The target is caspase-10 isoform X2, from Amniota.

Target sequence: MSSRNQSWIFGPEDNGREKLRRRLLSIDSNLGDLEVQKLKFLCRDFVPHKKLEKASSALDIFDHLINEELLSEEDTFLLAELLYIMKQNSLLRHLGYTKEQVKGLLPTRKQVSPFRL

Starting antibody Fv: VH: DVQLQESGPSLVKPSQTLSLTCSVTGDSISSKLLSWIRKFPGNRLEYMGFVTSRGVTLYNPSLKSRISITRDTSKNQYYLDLNSVTTEDTATYYCANLKKGYWGQGTLVTVSA VL: DIVLTQSPATLSVTPGNSVSLSCRASQSIINNLHWYQQKSHESPRLLIKYSTKSVSGIPSRFSGSGSGTDFTLSINSVETEDFGMYFCQQRISLLPTFGGGTKLEIK

Predicted complex (target, then binder):
């Protein structure tokens, strides 16, 4: 039996958004101040400077990526790439990736990535 | 309902710049990441690149030295510039929001002397 | 680069029969595989998203299956309006790629 009908906060049609937010909360809880600063550096071209200055956690940055349609329950590779670059490979499982899958999906030297490697 | 409409010249001479506009109407909140795709004679599709509402771009490496994708947020318009065109750039050009499956009608651009 | 290989290149079918179209990815794309139909002089039309998810307004005779590297679009009881080109597309990374297409034509 599905547990969808047991959501206290979300209805059945909201299951994807609920799942994403729970995964992001779990990821954020494992990112300290140093990791947040690295994330701010990596995202400086995506997120306005004023929002980066005010960001106190990774959640502030994740919310902006969601608003830009660069992050969703179905499309999480941008976050997986960020975590991989930050050497946070243990957190990739929250997005359903292995280290090897992310490495294989990175652009080749001839391709342009929005992140500097 | 969201509508995407490509516009620009249908004929461009070799070595010139191909410039197209994508106008988005109907739902101002739905098109935050806009892509350009082209279809060559023979039905081969090529992804050209995207731009986000903040101006973040990604381009197909095969086009990187020639392509520019930009946005005018005040007009809800997106622009494609492809420099130094040749007859091999003859194609139907589409703007699209791929995640939502919205595509413009397409505009055929022919490159010939 | 993630290469999508569609087969067959052309598929001839008598209306009323069912068909399956194949798309194979050069590496795992998990479920990030999408199917489009494109008829002559029309824009691509999204049929199936994320391998198996239906799209509003698309007839139920269209269905998708597969994960990892091997994906299938099934059309149960092909109708005359179904003839045309079919493309698969992946978007797991930031650079989408398309398959070469399968032409569905009347036998």

All structures and binding outcomes described here come from computation, not from measurement.

## Mutant 1

L:Tyr50Leu with L:Ile92Leu is predicted to bind far worse than the starting design, which remains the baseline. (H: and L: mark the antibody's heavy and light chains, target residues have no prefix, and each chain is numbered sequentially.) In the baseline, L:Tyr50 lies against Glu74 and Asp75 and hydrogen-bonds to Asp75, while L:Ile92 contacts Leu105. Leucine cannot supply that hydrogen bond, which may contribute, but the mutant cannot be placed reliably on the target and neither mutation can be singled out.

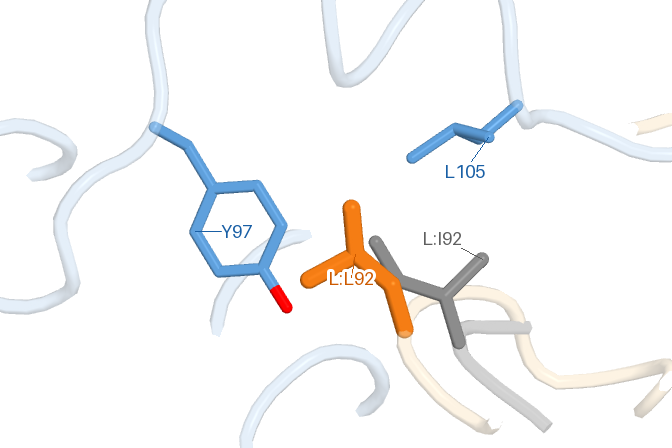
L:Ile92Leu near Tyr97 and Leu105, with the old side chain in gray, the new one in orange and target residues in blue. Throughout, dashed lines are the polar contacts of just the one model drawn; some don't hold up in repeat predictions, and the text doesn't count them.

## Mutant 2

Combining L:Ile30Val and L:Ile92Met gives a large predicted loss, and neither is kept. The original isoleucines rest on Tyr97 and Leu105, respectively, but the mutant's binding mode is too uncertain to interpret. Both mutants so far replace L:Ile92, suggesting that its branched shape matters, although each carries a second change.

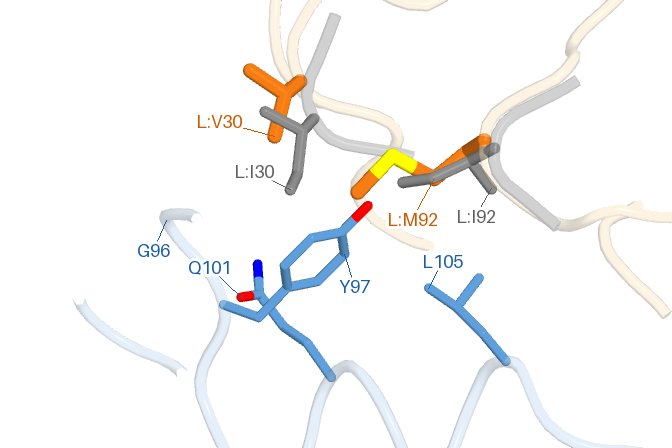
L:Ile92Met and L:Ile30Val near Gly96, Tyr97, Gln101 and Leu105.

## Mutant 3

H:Ser53Gly with H:Arg54Ser is predicted to boost binding greatly, and the pair enters the baseline. The side-chain hydrogen bond to Glu68 passes from H:Ser53 to H:Ser54, which also keeps the arginine's backbone bond to that residue. H:Arg54 sits near Lys51, so its removal plausibly relieves repulsion between positive charges. New contacts join H:Thr52 to Glu68, H:Val56 to Phe115 and H:Thr57 to the Arg116 backbone, while H:Lys32 leaves Asn67 and Glu69. The share of each mutation is unresolved.

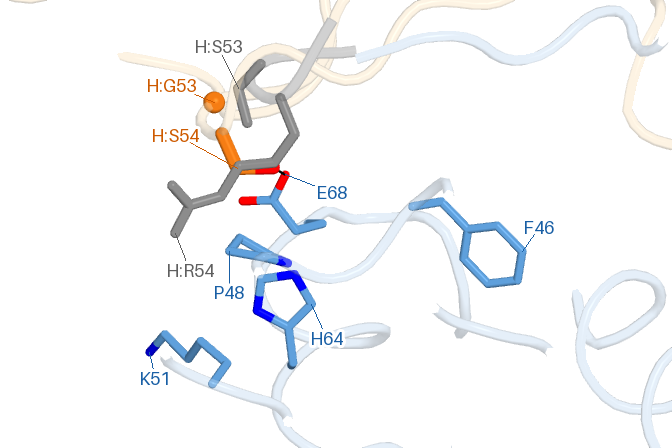
H:Arg54Ser and H:Ser53Gly near Pro48, Lys51 and Glu68.

## Mutant 4

L:Ile30Phe and L:Ser93Arg together yield a predicted gain, and both are carried forward. Where L:Ile30 meets only Tyr97, the larger phenyl ring also reaches Gln101 and Leu105. L:Arg93 preserves the serine's contact with Phe77 and adds Pro107 and a hydrogen bond to the Val112 backbone. This broader coverage appears to outweigh the loss of heavy-chain contacts with Phe115 and Arg116.

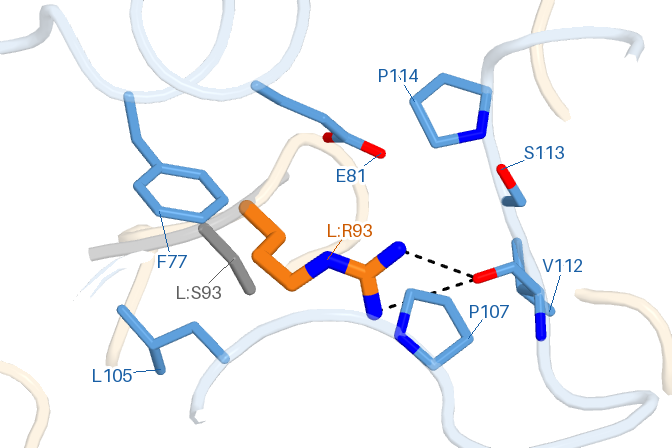
L:Ser93Arg among Phe77, Leu105, Pro107 and Val112.

## Mutant 5

The pair L:Phe30His and L:Leu94Lys is computed to be highly unfavorable and is discarded. Histidine only grazes Gly96 and Gln101, giving up the phenylalanine's packing. L:Lys94 retains Phe46 but loses the leucine's contact with Pro114, and the salt bridge from H:Lys99 to Glu74 disappears. Both mutations bring polar groups to largely nonpolar surfaces, a likely source of the penalty.

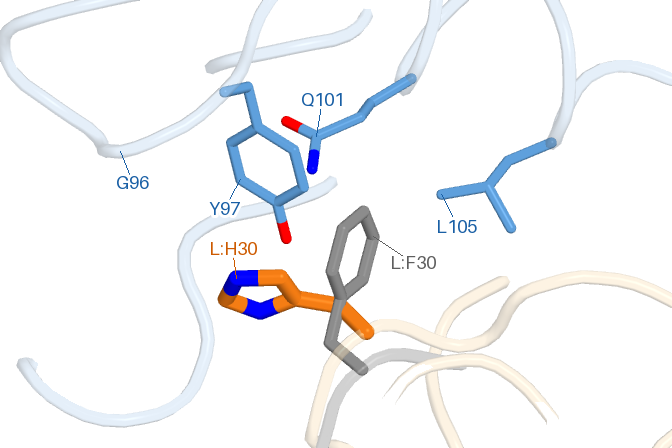
L:Phe30His beside Gly96, Tyr97, Gln101 and Leu105.

## Mutant 6

H:Leu98Asn leaves predicted binding about the same and is not adopted. Neither side chain makes a lasting contact with the target, consistent with a tolerant position. Its neighbors do lose interactions, H:Asn97 with Glu69 and H:Lys99 with Glu74, at no evident cost.

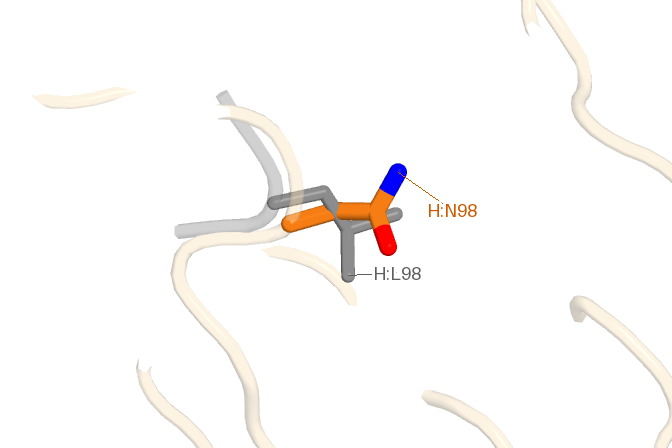
H:Leu98Asn, with no target residue near enough to be shown.

## Mutant 7

Introducing H:Thr52Arg and L:Ser28Met is predicted to diminish binding sharply, so the baseline stands. H:Thr52 sits against Glu68 and hydrogen-bonds to it, whereas arginine merely brushes Leu70 and Leu117. The antibody shifts, and H:Ser54 loses Pro48 and its backbone bond to Glu68. L:Met28 is peripheral, like the serine, so the bulk of the arginine is the likelier cause, despite a charge complementary to Glu68.

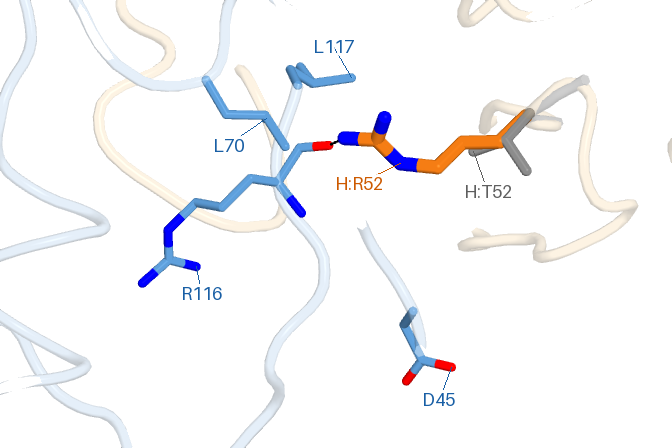
H:Thr52Arg near Asp45, Leu70, Arg116 and Leu117, with the old binder overlaid on the new pose.

## Mutant 8

A mutant carrying H:Thr52Val and L:Leu94Glu is predicted to bind much worse and is dropped. Valine resembles threonine in shape but lacks its hydroxyl, and in the shifted complex it meets Phe115 instead of Glu68. L:Glu94 trades packing against Phe46 and Pro114 for glancing contacts. The missing hydrogen bond, the charge at a hydrophobic site, or both could be responsible.

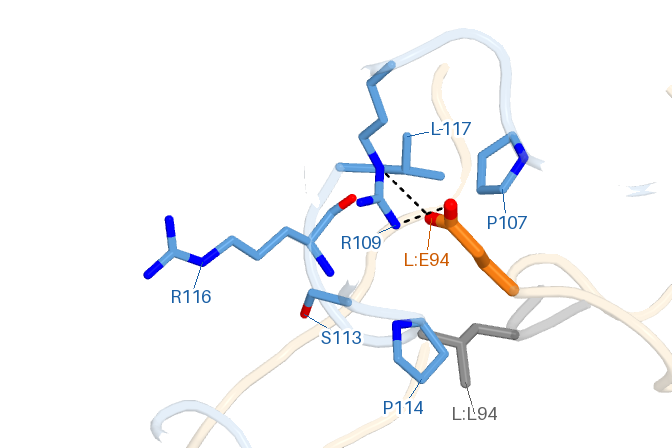
L:Leu94Glu near Pro107, Ser113, Pro114 and Leu117, with the old binder overlaid on the new pose.

## Mutant 9

H:Gly53Pro is computed to be roughly neutral, and glycine stays. The proline ring makes fuller contact with Glu68, without apparent benefit. The loop seems to accept either a flexible or a rigid residue here.

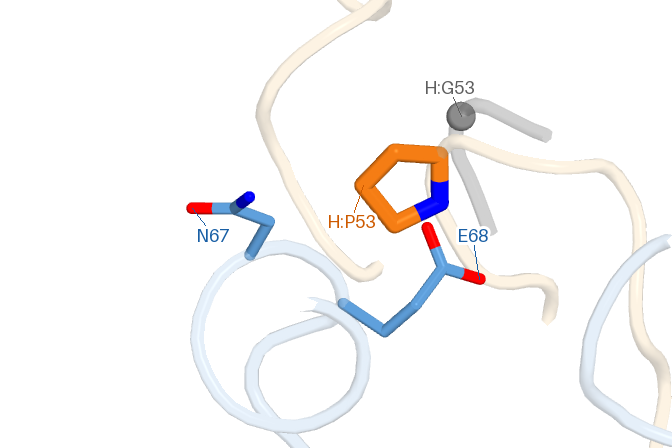
H:Gly53Pro next to Asn67 and Glu68.

## Mutant 10

L:Arg91Tyr with L:Leu94Asp produces a large predicted loss, leaving the baseline unchanged. L:Tyr91, like the arginine, has only marginal contact with Asp75. Aspartate forfeits the leucine's packing against Phe46 and Pro114, the antibody moves, and H:Phe50 separates from Leu70. Every charged replacement of L:Leu94 accompanies a steep predicted decline, suggesting a need for hydrophobicity, although none is tested alone.

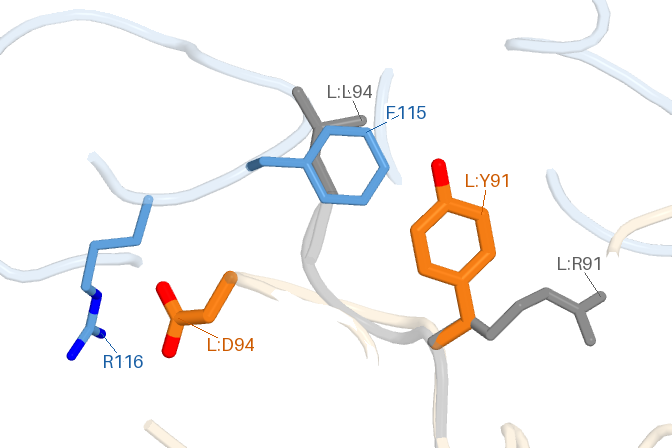
L:Leu94Asp and L:Arg91Tyr with Phe115 and Arg116, the old binder overlaid on the new pose.

## Mutant 11

H:Val56Ala is predicted to bind better and becomes the baseline. Alanine maintains the valine's contact with Phe46, while H:Lys32 gains a salt bridge to Glu69 and L:Leu94 reaches Leu78. The effect belongs to this single mutation, perhaps because a smaller side chain lets the rest of the interface settle more closely.

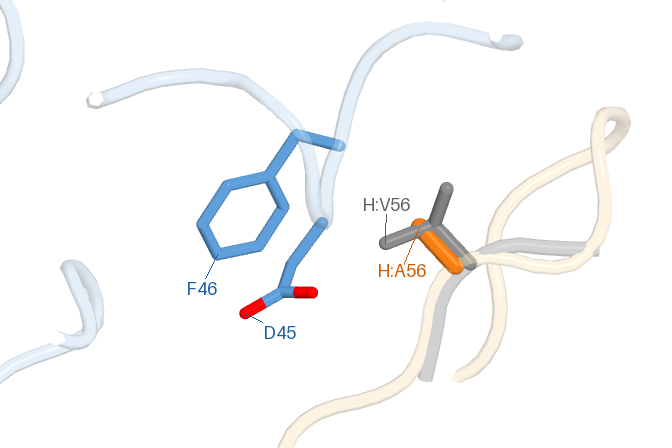
H:Val56Ala beside Asp45 and Phe46.

## Mutant 12

Pairing H:Gly53Pro with L:Asn32Gln is computed to be unfavorable, and neither is retained. The longer glutamine bonds to the Glu74 backbone in place of the asparagine's partner, Asp75. Proline again rests on Glu68, while H:Lys32 and H:Asn97 lose their bonds to Glu69. Because proline alone is neutral on the previous baseline, the glutamine is the more probable cause.

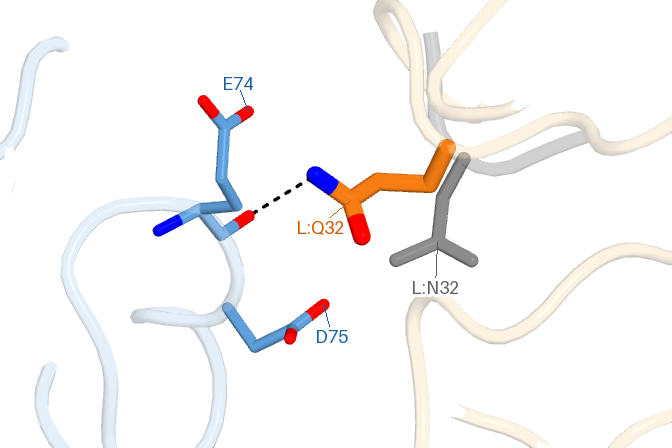
L:Asn32Gln beside Glu74 and Asp75.

## Mutant 13

H:Ala56Lys plus L:Asn32Thr is predicted to diminish binding and is set aside. Lysine keeps Phe46 and adds Asp45, but threonine loses the Asp75 hydrogen bond and finds no stable partner. The Glu69 salt bridge and Leu78 contact gained with alanine also vanish. Added bulk at one site and shorter reach at the other may both contribute.

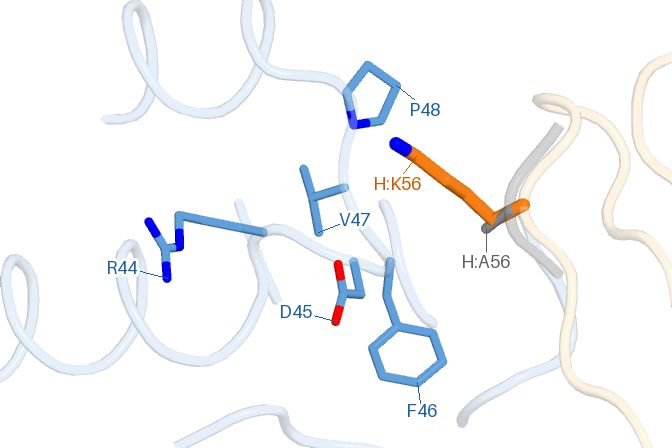
H:Ala56Lys near Arg44, Asp45, Phe46 and Pro48.

## Mutant 14

With H:Thr52Arg and the reversion L:Arg93Ser, the antibody is predicted to bind far worse, and the baseline holds. H:Arg52 again fails to replace the threonine's bond to Glu68, and again the complex rearranges. In this baseline L:Arg93 contacts Phe77 and bonds to the Leu105 backbone, whereas serine touches Thr108 instead. The resemblance to mutant 7 implicates H:Arg52, though the reversion may add to the cost.

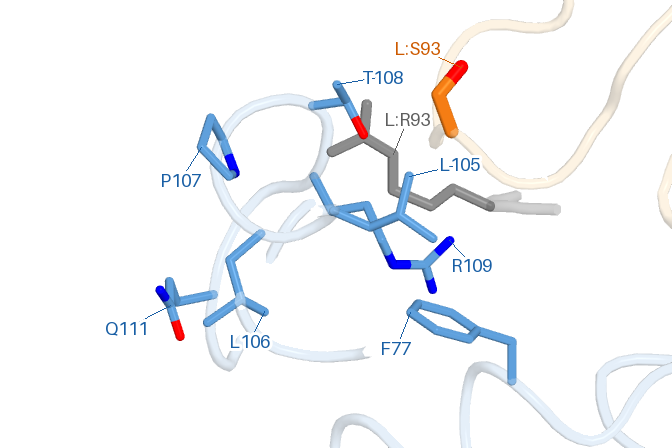
L:Arg93Ser among Phe77, Leu105, Pro107 and Thr108.

## Mutant 15

H:Lys99Arg with L:Phe30Met brings essentially no predicted change and is not carried forward. Arginine keeps the lysine's salt bridge to Asp75 but not its bonds to Ser72 and Glu74, and methionine retains only Tyr97. A new salt bridge from L:Arg91 to Asp75 and a hydrogen bond from L:Gln27 to the Gly104 backbone may compensate.

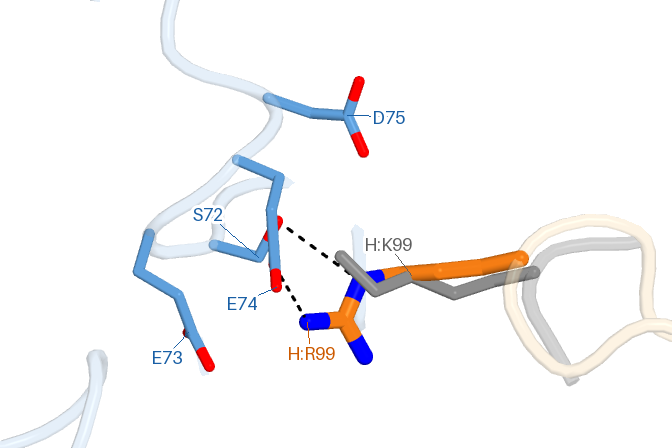
H:Lys99Arg near Ser72, Glu73, Glu74 and Asp75.

## Mutant 16

H:Ala56Gly and L:Ser28Thr give a predicted loss and are not kept. Glycine gives up the packing against Phe46 and only skims Asp45. Although H:Phe50 now meets Phe46, H:Lys32 loses its salt bridge to Glu69. L:Thr28 remains at the fringe of Leu105, like the serine, so the missing alanine methyl group is the more plausible explanation.

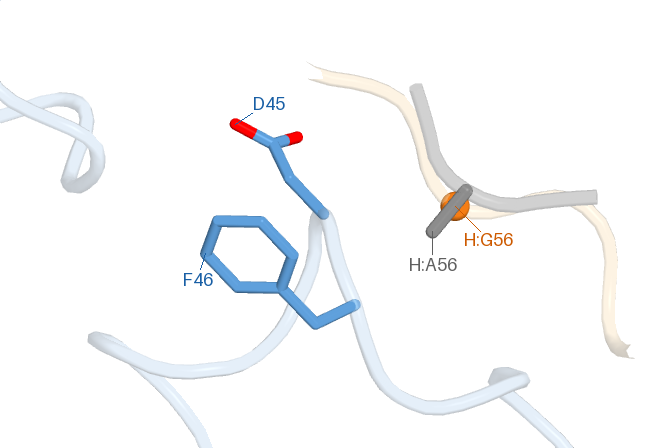
H:Ala56Gly beside Asp45 and Phe46.

## Final design and target preferences

The best design overall is mutant 11, which is predicted to bind far better than the start, with a confidently modelled interface. It carries H:Ser53Gly, H:Arg54Ser, H:Val56Ala, L:Ile30Phe and L:Ser93Arg.

Final sequence: VH: DVQLQESGPSLVKPSQTLSLTCSVTGDSISSKLLSWIRKFPGNRLEYMGFVTGSGATLYNPSLKSRISITRDTSKNQYYLDLNSVTTEDTATYYCANLKKGYWGQGTLVTVSA VL: DIVLTQSPATLSVTPGNSVSLSCRASQSIFNNLHWYQQKSHESPRLLIKYSTKSVSGIPSRFSGSGSGTDFTLSINSVETEDFGMYFCQQRIRLLPTFGGGTKLEIK

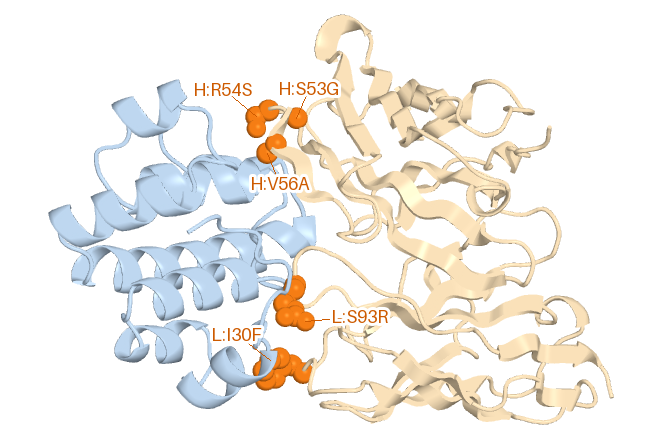
The final complex, with the target in pale blue, the binder in pale orange and side chains that differ from the start as orange spheres.

Along the target's acidic stretch, the predictions favor well-placed hydrogen-bonding groups and positive charges. Glu68 takes the small hydroxyl side chains of H:Thr52 and H:Ser54, with glycine or proline tolerated between them. Glu69 pairs with H:Lys32, Glu74 and Asp75 pair with H:Lys99, and Asp75 also accepts hydrogen bonds from L:Asn32 and L:Tyr50.

On the nonpolar surfaces, the predictions favor hydrophobic side chains of suitable size: a small H:Ala56 on Phe46, L:Leu94 against Phe46, Leu78 and Pro114, and L:Ile92 on Phe77 and Leu105. L:Phe30 spans Tyr97, Gln101 and Leu105, though methionine is tolerated alongside H:Lys99Arg. The long L:Arg93 both covers Phe77 and reaches the target backbone.

The predictions disfavor arginine in place of H:Thr52 or H:Ser54, charge in place of L:Leu94, histidine in place of L:Phe30, substitution of L:Ile92 or L:Asn32, and enlarging or removing the H:Ala56 side chain. Most of these cautions are inferred from paired mutations, so they are less certain than the predicted preference for H:Ala56 over valine.